Target, the fimbrial-type adhesion domain-containing protein of Burkholderia cepacia: MLVSWLGTWTNEAQASSSTVNVYGDITASACNVVKSDQSKRVTLGSIPSKQFAGVGSTGLLVPFTLSLENCMASASGVSVTFNGSADLTNSNLLAVNTGGGAASGIGIELLDDTRTQIPINSASKVYSFTGDAGRVHLKFFARYMATQPTVTSGDANASMTFTLSYQ

Starting nanobody, numbered sequentially along the chain: QVQLVESGGGLVQPGGRLRLSCAASGFTGSIYVWQWYRQSPGTERELVAAILNDGSFTDYGDSVKGRFTISRDNAKTTVYLEMNSLKPEDTATYYCSAIADGKLYWGRGTQVTVSS

In silico complex, binder last:
């Protein structure tokens, strides 16, 4: 069971694509977003549809960051809003793209560094700055979450923007 | 073809140390993230540690935080798991994974057994 999940899935189900594109939407700036994070690709990997054991079950937890630099001394923290299309069944999740070859019954859950969900289109907690002039790494996780009892395999790509709100 | 090969598992007494390695070959691009997972018989697989290849983020499962350290050597395309203060509860098969070129890859696993 576990062995077939880990060993056979990577060899047999490689046809799926699983990428979240993240674009910056900066409305007020106390820091610079590092150039590589202004347009970022987060890869969640292909997960066997059989691993999803009903609504609310999840795939692998994949870390990603948004890095800030040159923060003004007056900034003490920041919250992030990830903006995108909400899943029609679970509005907390980022919807995956639809169309031919797309996976169904799945959305994308975003989480903060304490693994607390950040609903799509809602602000995260405030990340506190540690006060150094160097880079600040805002740490997040993403994972797939089943929205239907049966998940079908296929491409599970999505796009979203982010907006930073400084304190 | 992409391959991940784990090594360094074995039998160790409680309180002991092990260092796991996972070497990757066959990639054409760069690795985005490395992860270590483990599974014991009768349990669900659990995340042990993760590291982004650019060094911006490391994370640990709650049960291993403070005892295990993940690191990588980009020149050797290798991830490590330094395991200290091992407990019988750490007994499991440890699996390496990597996300590279838009794809998730798994190793075949290495057994770690902690018993007196």

All structures and binding outcomes here are computed predictions, and none has been measured.

## Mutant 1: D59F

D59F was expected to make a much stronger binder, and this mutant became the parent sequence. In the binder's CDR2, D59 had formed a salt bridge with target R115 and touched F141. The new ring lay against both, probably because an aromatic face suits an arginine as well as another ring. Binder D62 took over the salt bridge, while binder Y60 lost its backbone hydrogen bond to R115.

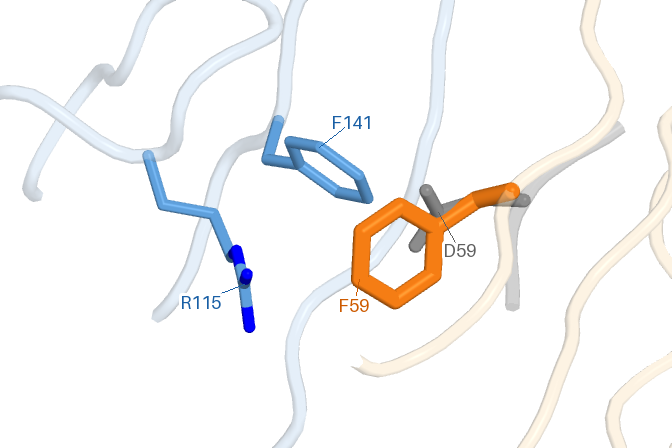
D59F beside target R115 and F141, with the old side chain gray, the new one orange and the target's residues blue. The close-ups each come from a single predicted structure, whose polar contacts are dashed; the text goes by what most predictions agree on, which may be fewer bonds.

## Mutant 2: V33L+Y105E

By the model, V33L+Y105E was far less likely to bind and was dropped. V33 in CDR1 had rested on target P63, whereas Y105 in CDR3 had made no consistent contact. The mutant could not be placed reliably on the target. Leucine may have crowded the proline, but neither swap was tested alone.

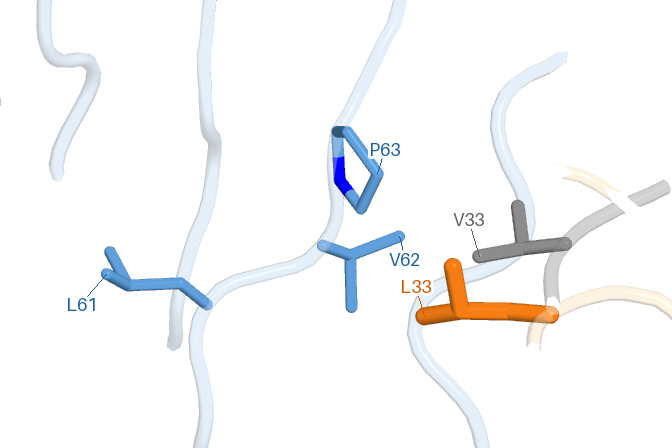
V33L with target L61, V62 and P63.

## Mutant 3: L104W

L104W was predicted to stabilize the complex and was carried forward. This CDR3 leucine had touched target G45. Tryptophan covered G45, L60 and V62 and hydrogen-bonded to the backbone of L44, as befits a broad ring with its own NH donor. That apparently outweighed losing binder Q35's hydrogen bond to the target L61 backbone and binder I99's contact with T43.

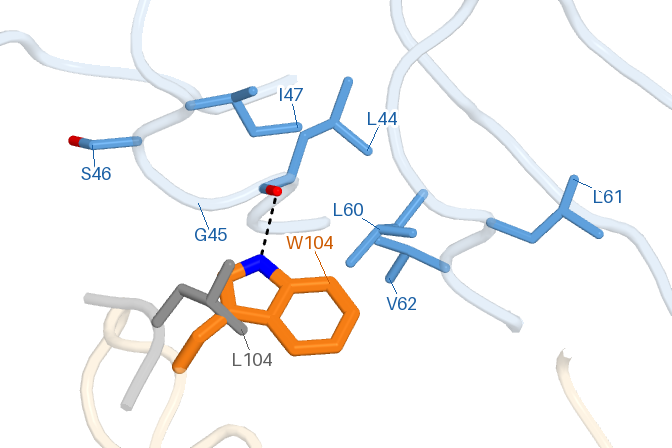
L104W among target L44, G45, L60 and V62.

## Mutant 4: I99Q+G102T

I99Q+G102T was expected to be a much weaker binder, so the parent sequence stayed. In CDR3, position 99 traded nonpolar contact with target V62 for a hydrogen bond to the T43 backbone. T102 settled against T43 and paired backbones with target S46, and binder Q35 regained its bond. However, binder L52 left target F64, and binder S56 lost a hydrogen bond to T65. The new polar contacts seemingly did not repay these losses, though the blame could not be assigned to either swap.

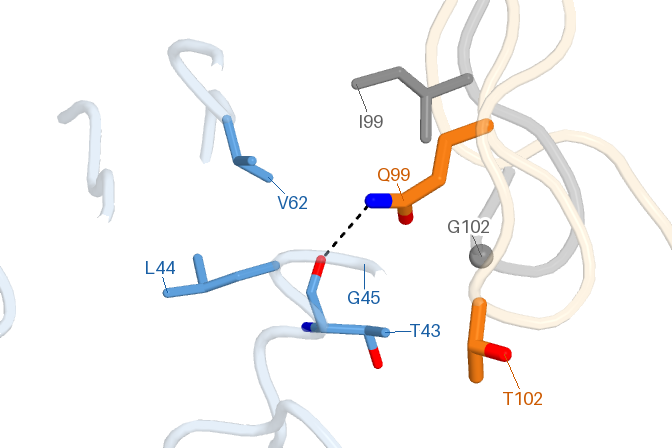
I99Q+G102T near target T43, G45 and V62.

## Mutant 5: F59L

F59L was predicted to destabilize the complex severely and was discarded. The phenylalanine had lain against target R115 and F141, and with leucine no trustworthy binding mode emerged. This suggested that the site favors a flat aromatic ring, and that hydrophobicity alone is not enough.

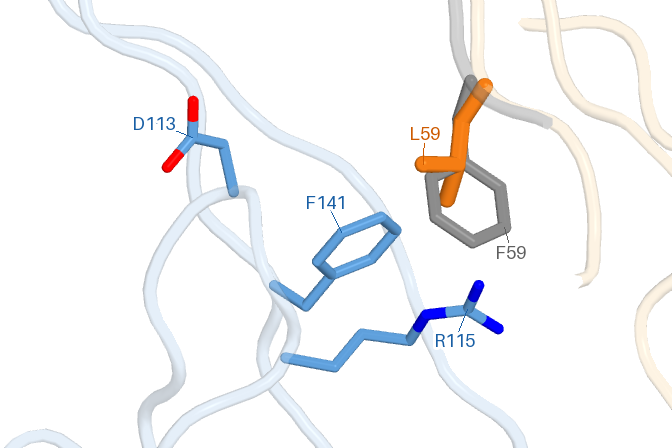
F59L with target D113, R115 and F141.

## Mutant 6: S56T+I99L

The model made S56T+I99L more likely to bind, and it became the parent sequence. In CDR2, T56 kept serine's hydrogen bond to target T65 and its contact with H137, and added packing against T65, plausibly through the extra methyl group. L99 stayed on target V62, which binder Y32 now touched too. Binder Q35 recovered its bond to the L61 backbone, and binder G102 paired backbones with S46. The credit belonged to the pair, since neither swap was isolated.

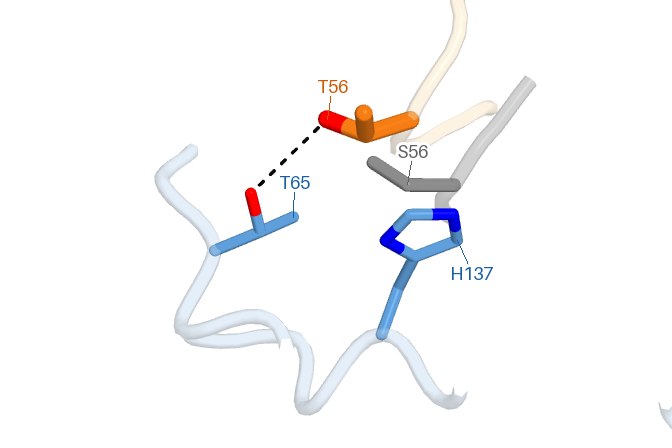
S56T beside target T65 and H137.

## Mutant 7: T56H+F57Y

A weaker binder was expected from T56H+F57Y, which was not kept. H56 still touched target H137 but gave up both the hydrogen bond and the packing with T65. Next door in CDR2, Y57 retained the phenylalanine's contacts with target P63, T65, K139 and F141 and also reached F64 and F140, while binder L52 came off F64. Losing the hold on T65 may have been the cost, but the tyrosine could also have contributed.

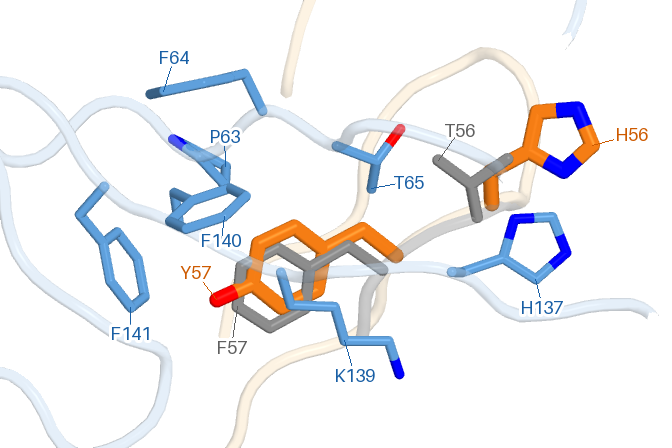
T56H+F57Y with target P63, T65, H137, K139 and F141.

## Mutant 8: Y32I+T56R

Y32I+T56R was predicted to destabilize the complex and was set aside. Y32 in CDR1 had leaned on target V62 and hydrogen-bonded to the P63 backbone. Isoleucine, with no hydroxyl, only grazed T43. R56 stayed against target H137 and formed a salt bridge with D37, but it left T65 and came close to the positive charges of K40 and R135. Either the lost tyrosine contacts or the arginine's mixed surroundings could have explained the decline.

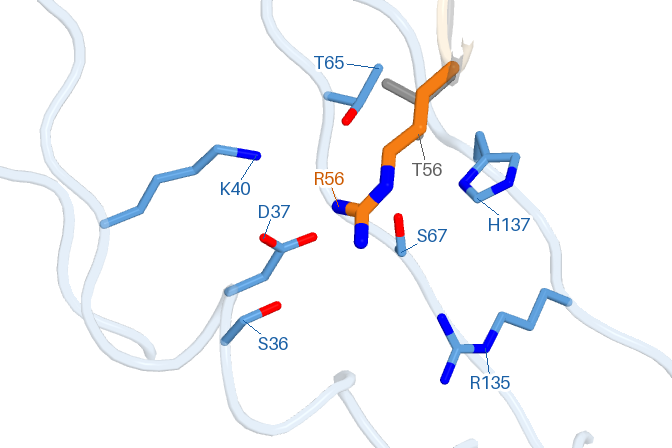
T56R among target D37, K40, T65, R135 and H137.

## Mutant 9: G102H

With G102H, the binder was about as likely to bind as before, by the model, and the parent sequence was retained. Histidine preserved the glycine's backbone hydrogen bonding with target S46 and added a bond to T43. That bond brought no evident benefit, perhaps because water could satisfy the same groups.

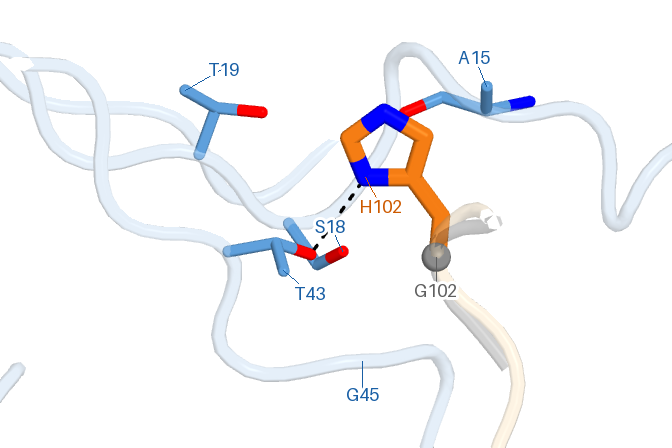
G102H near target S18, T43 and G45.

## Mutant 10: G102R

G102R was predicted to leave the stability of the complex essentially unchanged and was not adopted. The backbone pairing with target S46 survived, although the arginine approached the like-charged target R41. Together with the histidine result, this suggested that position 102 works mainly through its backbone.

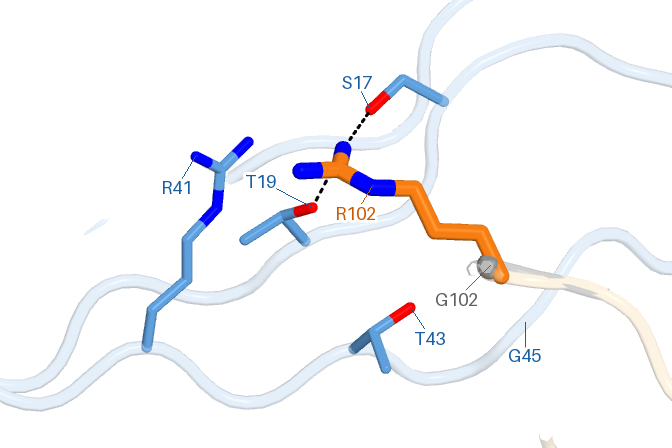
G102R near target R41, T43 and G45.

## Mutant 11: Y32N+F57I

Y32N+F57I was far less likely to bind, by the model, and went no further. N32 lost the tyrosine's contacts with target V62 and P63 and merely brushed T43. I57 touched T65 and H137 but no longer P63, K139 or F141. The nanobody shifted, bringing its L47 onto target F141, its F59 onto P63 and its T58 backbone into a hydrogen bond with K139. Meanwhile, binder L52 left F64 and T56 left T65. One or both of the rings removed had probably helped to hold the orientation.

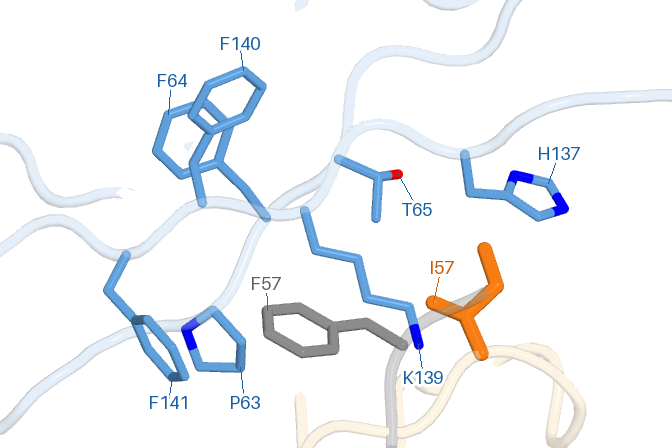
F57I with target P63, T65, H137, K139 and F141.

## Mutant 12: L52S

On its own, L52S was expected to give a much weaker binder, and the leucine was kept. This CDR2 residue had sat against target P63 and F64, whereas serine made no lasting contact. Binder F57 picked up F64, but T56 lost its packing against T65. A small polar side chain probably left this nonpolar spot unfilled and loosened the neighboring loop.

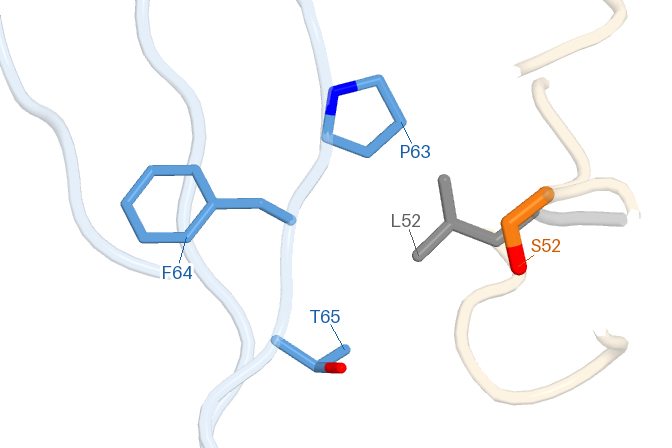
L52S beside target P63, F64 and T65.

## Mutant 13: L52R+T56F

Severe destabilization of the complex was predicted for L52R+T56F, so the parent sequence stood. No dependable pose was found, leaving no new contacts to read. The swaps put a charge where leucine had met target P63 and F64, and removed the hydroxyl available to target T65. Either could have been harmful.

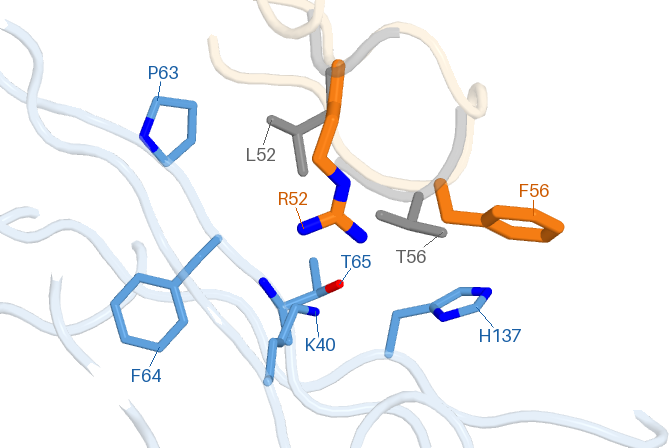
L52R+T56F laid onto the parent sequence's pose, with target P63, F64, T65 and H137.

## Mutant 14: L99A

L99A made binding less likely in the model and was not retained. Alanine lost the leucine's contact with target V62, as did binder Y32. Binder G102 lost its backbone pairing with S46, and W104 moved its hydrogen bond from the backbone of L44 to that of T43. A regained salt bridge between binder D62 and target R115 did not compensate. Leucine's bulk seemed to brace the surrounding contacts.

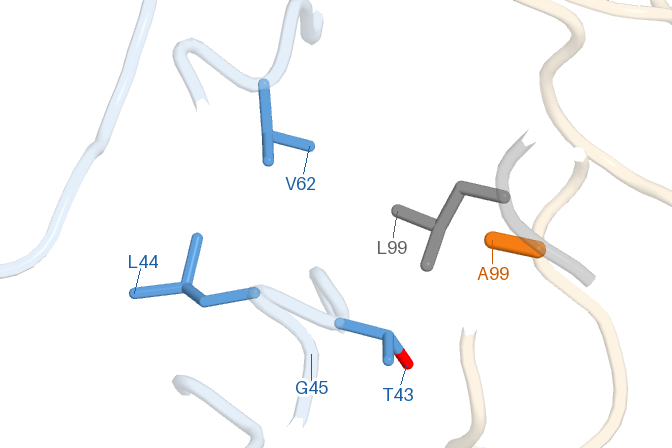
L99A with target T43, L44, G45 and V62.

## Mutant 15: W104T

W104T was expected to be a weaker binder and was dropped. Threonine only skimmed target G45, S46 and L60, giving up the tryptophan's hydrogen bond to the L44 backbone and its contact with V62. Binder Y32 also came off V62. Like leucine earlier, threonine was probably too small to span this patch.

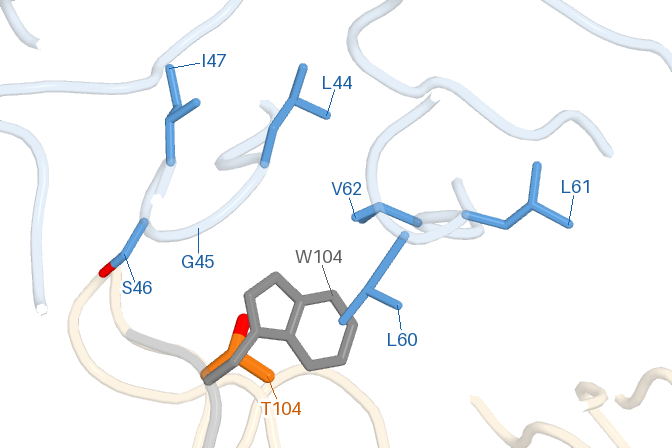
W104T among target L44, G45, S46, L60 and V62.

## What the predictions favor

The best design was mutant 6, carrying S56T+D59F+I99L+L104W. It had a confidently modelled interface and was expected to be a much stronger binder than the starting nanobody.

Final sequence: QVQLVESGGGLVQPGGRLRLSCAASGFTGSIYVWQWYRQSPGTERELVAAILNDGTFTFYGDSVKGRFTISRDNAKTTVYLEMNSLKPEDTATYYCSALADGKWYWGRGTQVTVSS

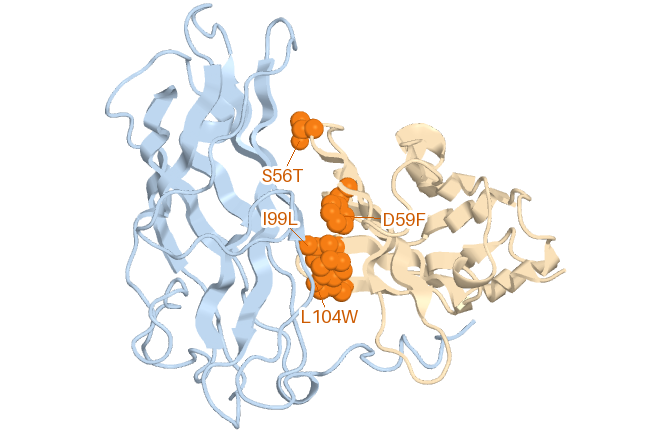
The whole final complex, with the target pale blue, the binder pale orange and the side chains that differ from the start as orange spheres.

The predictions favor a binder that covers the target's largely nonpolar L60 to F64 stretch and sets an aromatic ring on either side. The clearest preferences, each from single swaps, are phenylalanine at binder position 59 against target R115 and F141, and tryptophan at 104 across G45, L60 and V62, bonded to the L44 backbone. Between them, leucines at binder positions 52 and 99 fill the spaces over target P63 and F64 and over V62, respectively.

Paired swaps give less certain support for a small hydroxyl-bearing residue at binder position 56 beside target T65, and for keeping binder Y32, V33 and F57 around P63. Binder Q35, Y37, L47 and W106 contact target L60 or L61 but were never varied. Position 102 bonds to target S46 through its backbone and tolerates histidine or arginine without gain.

The predictions argue against shrinking binder positions 52, 99 or 104, replacing the ring at 59 with leucine and, more tentatively, putting bulk or positive charge at 56. Extra hydrogen bonds and salt bridges did not rescue mutants that had given up close nonpolar packing.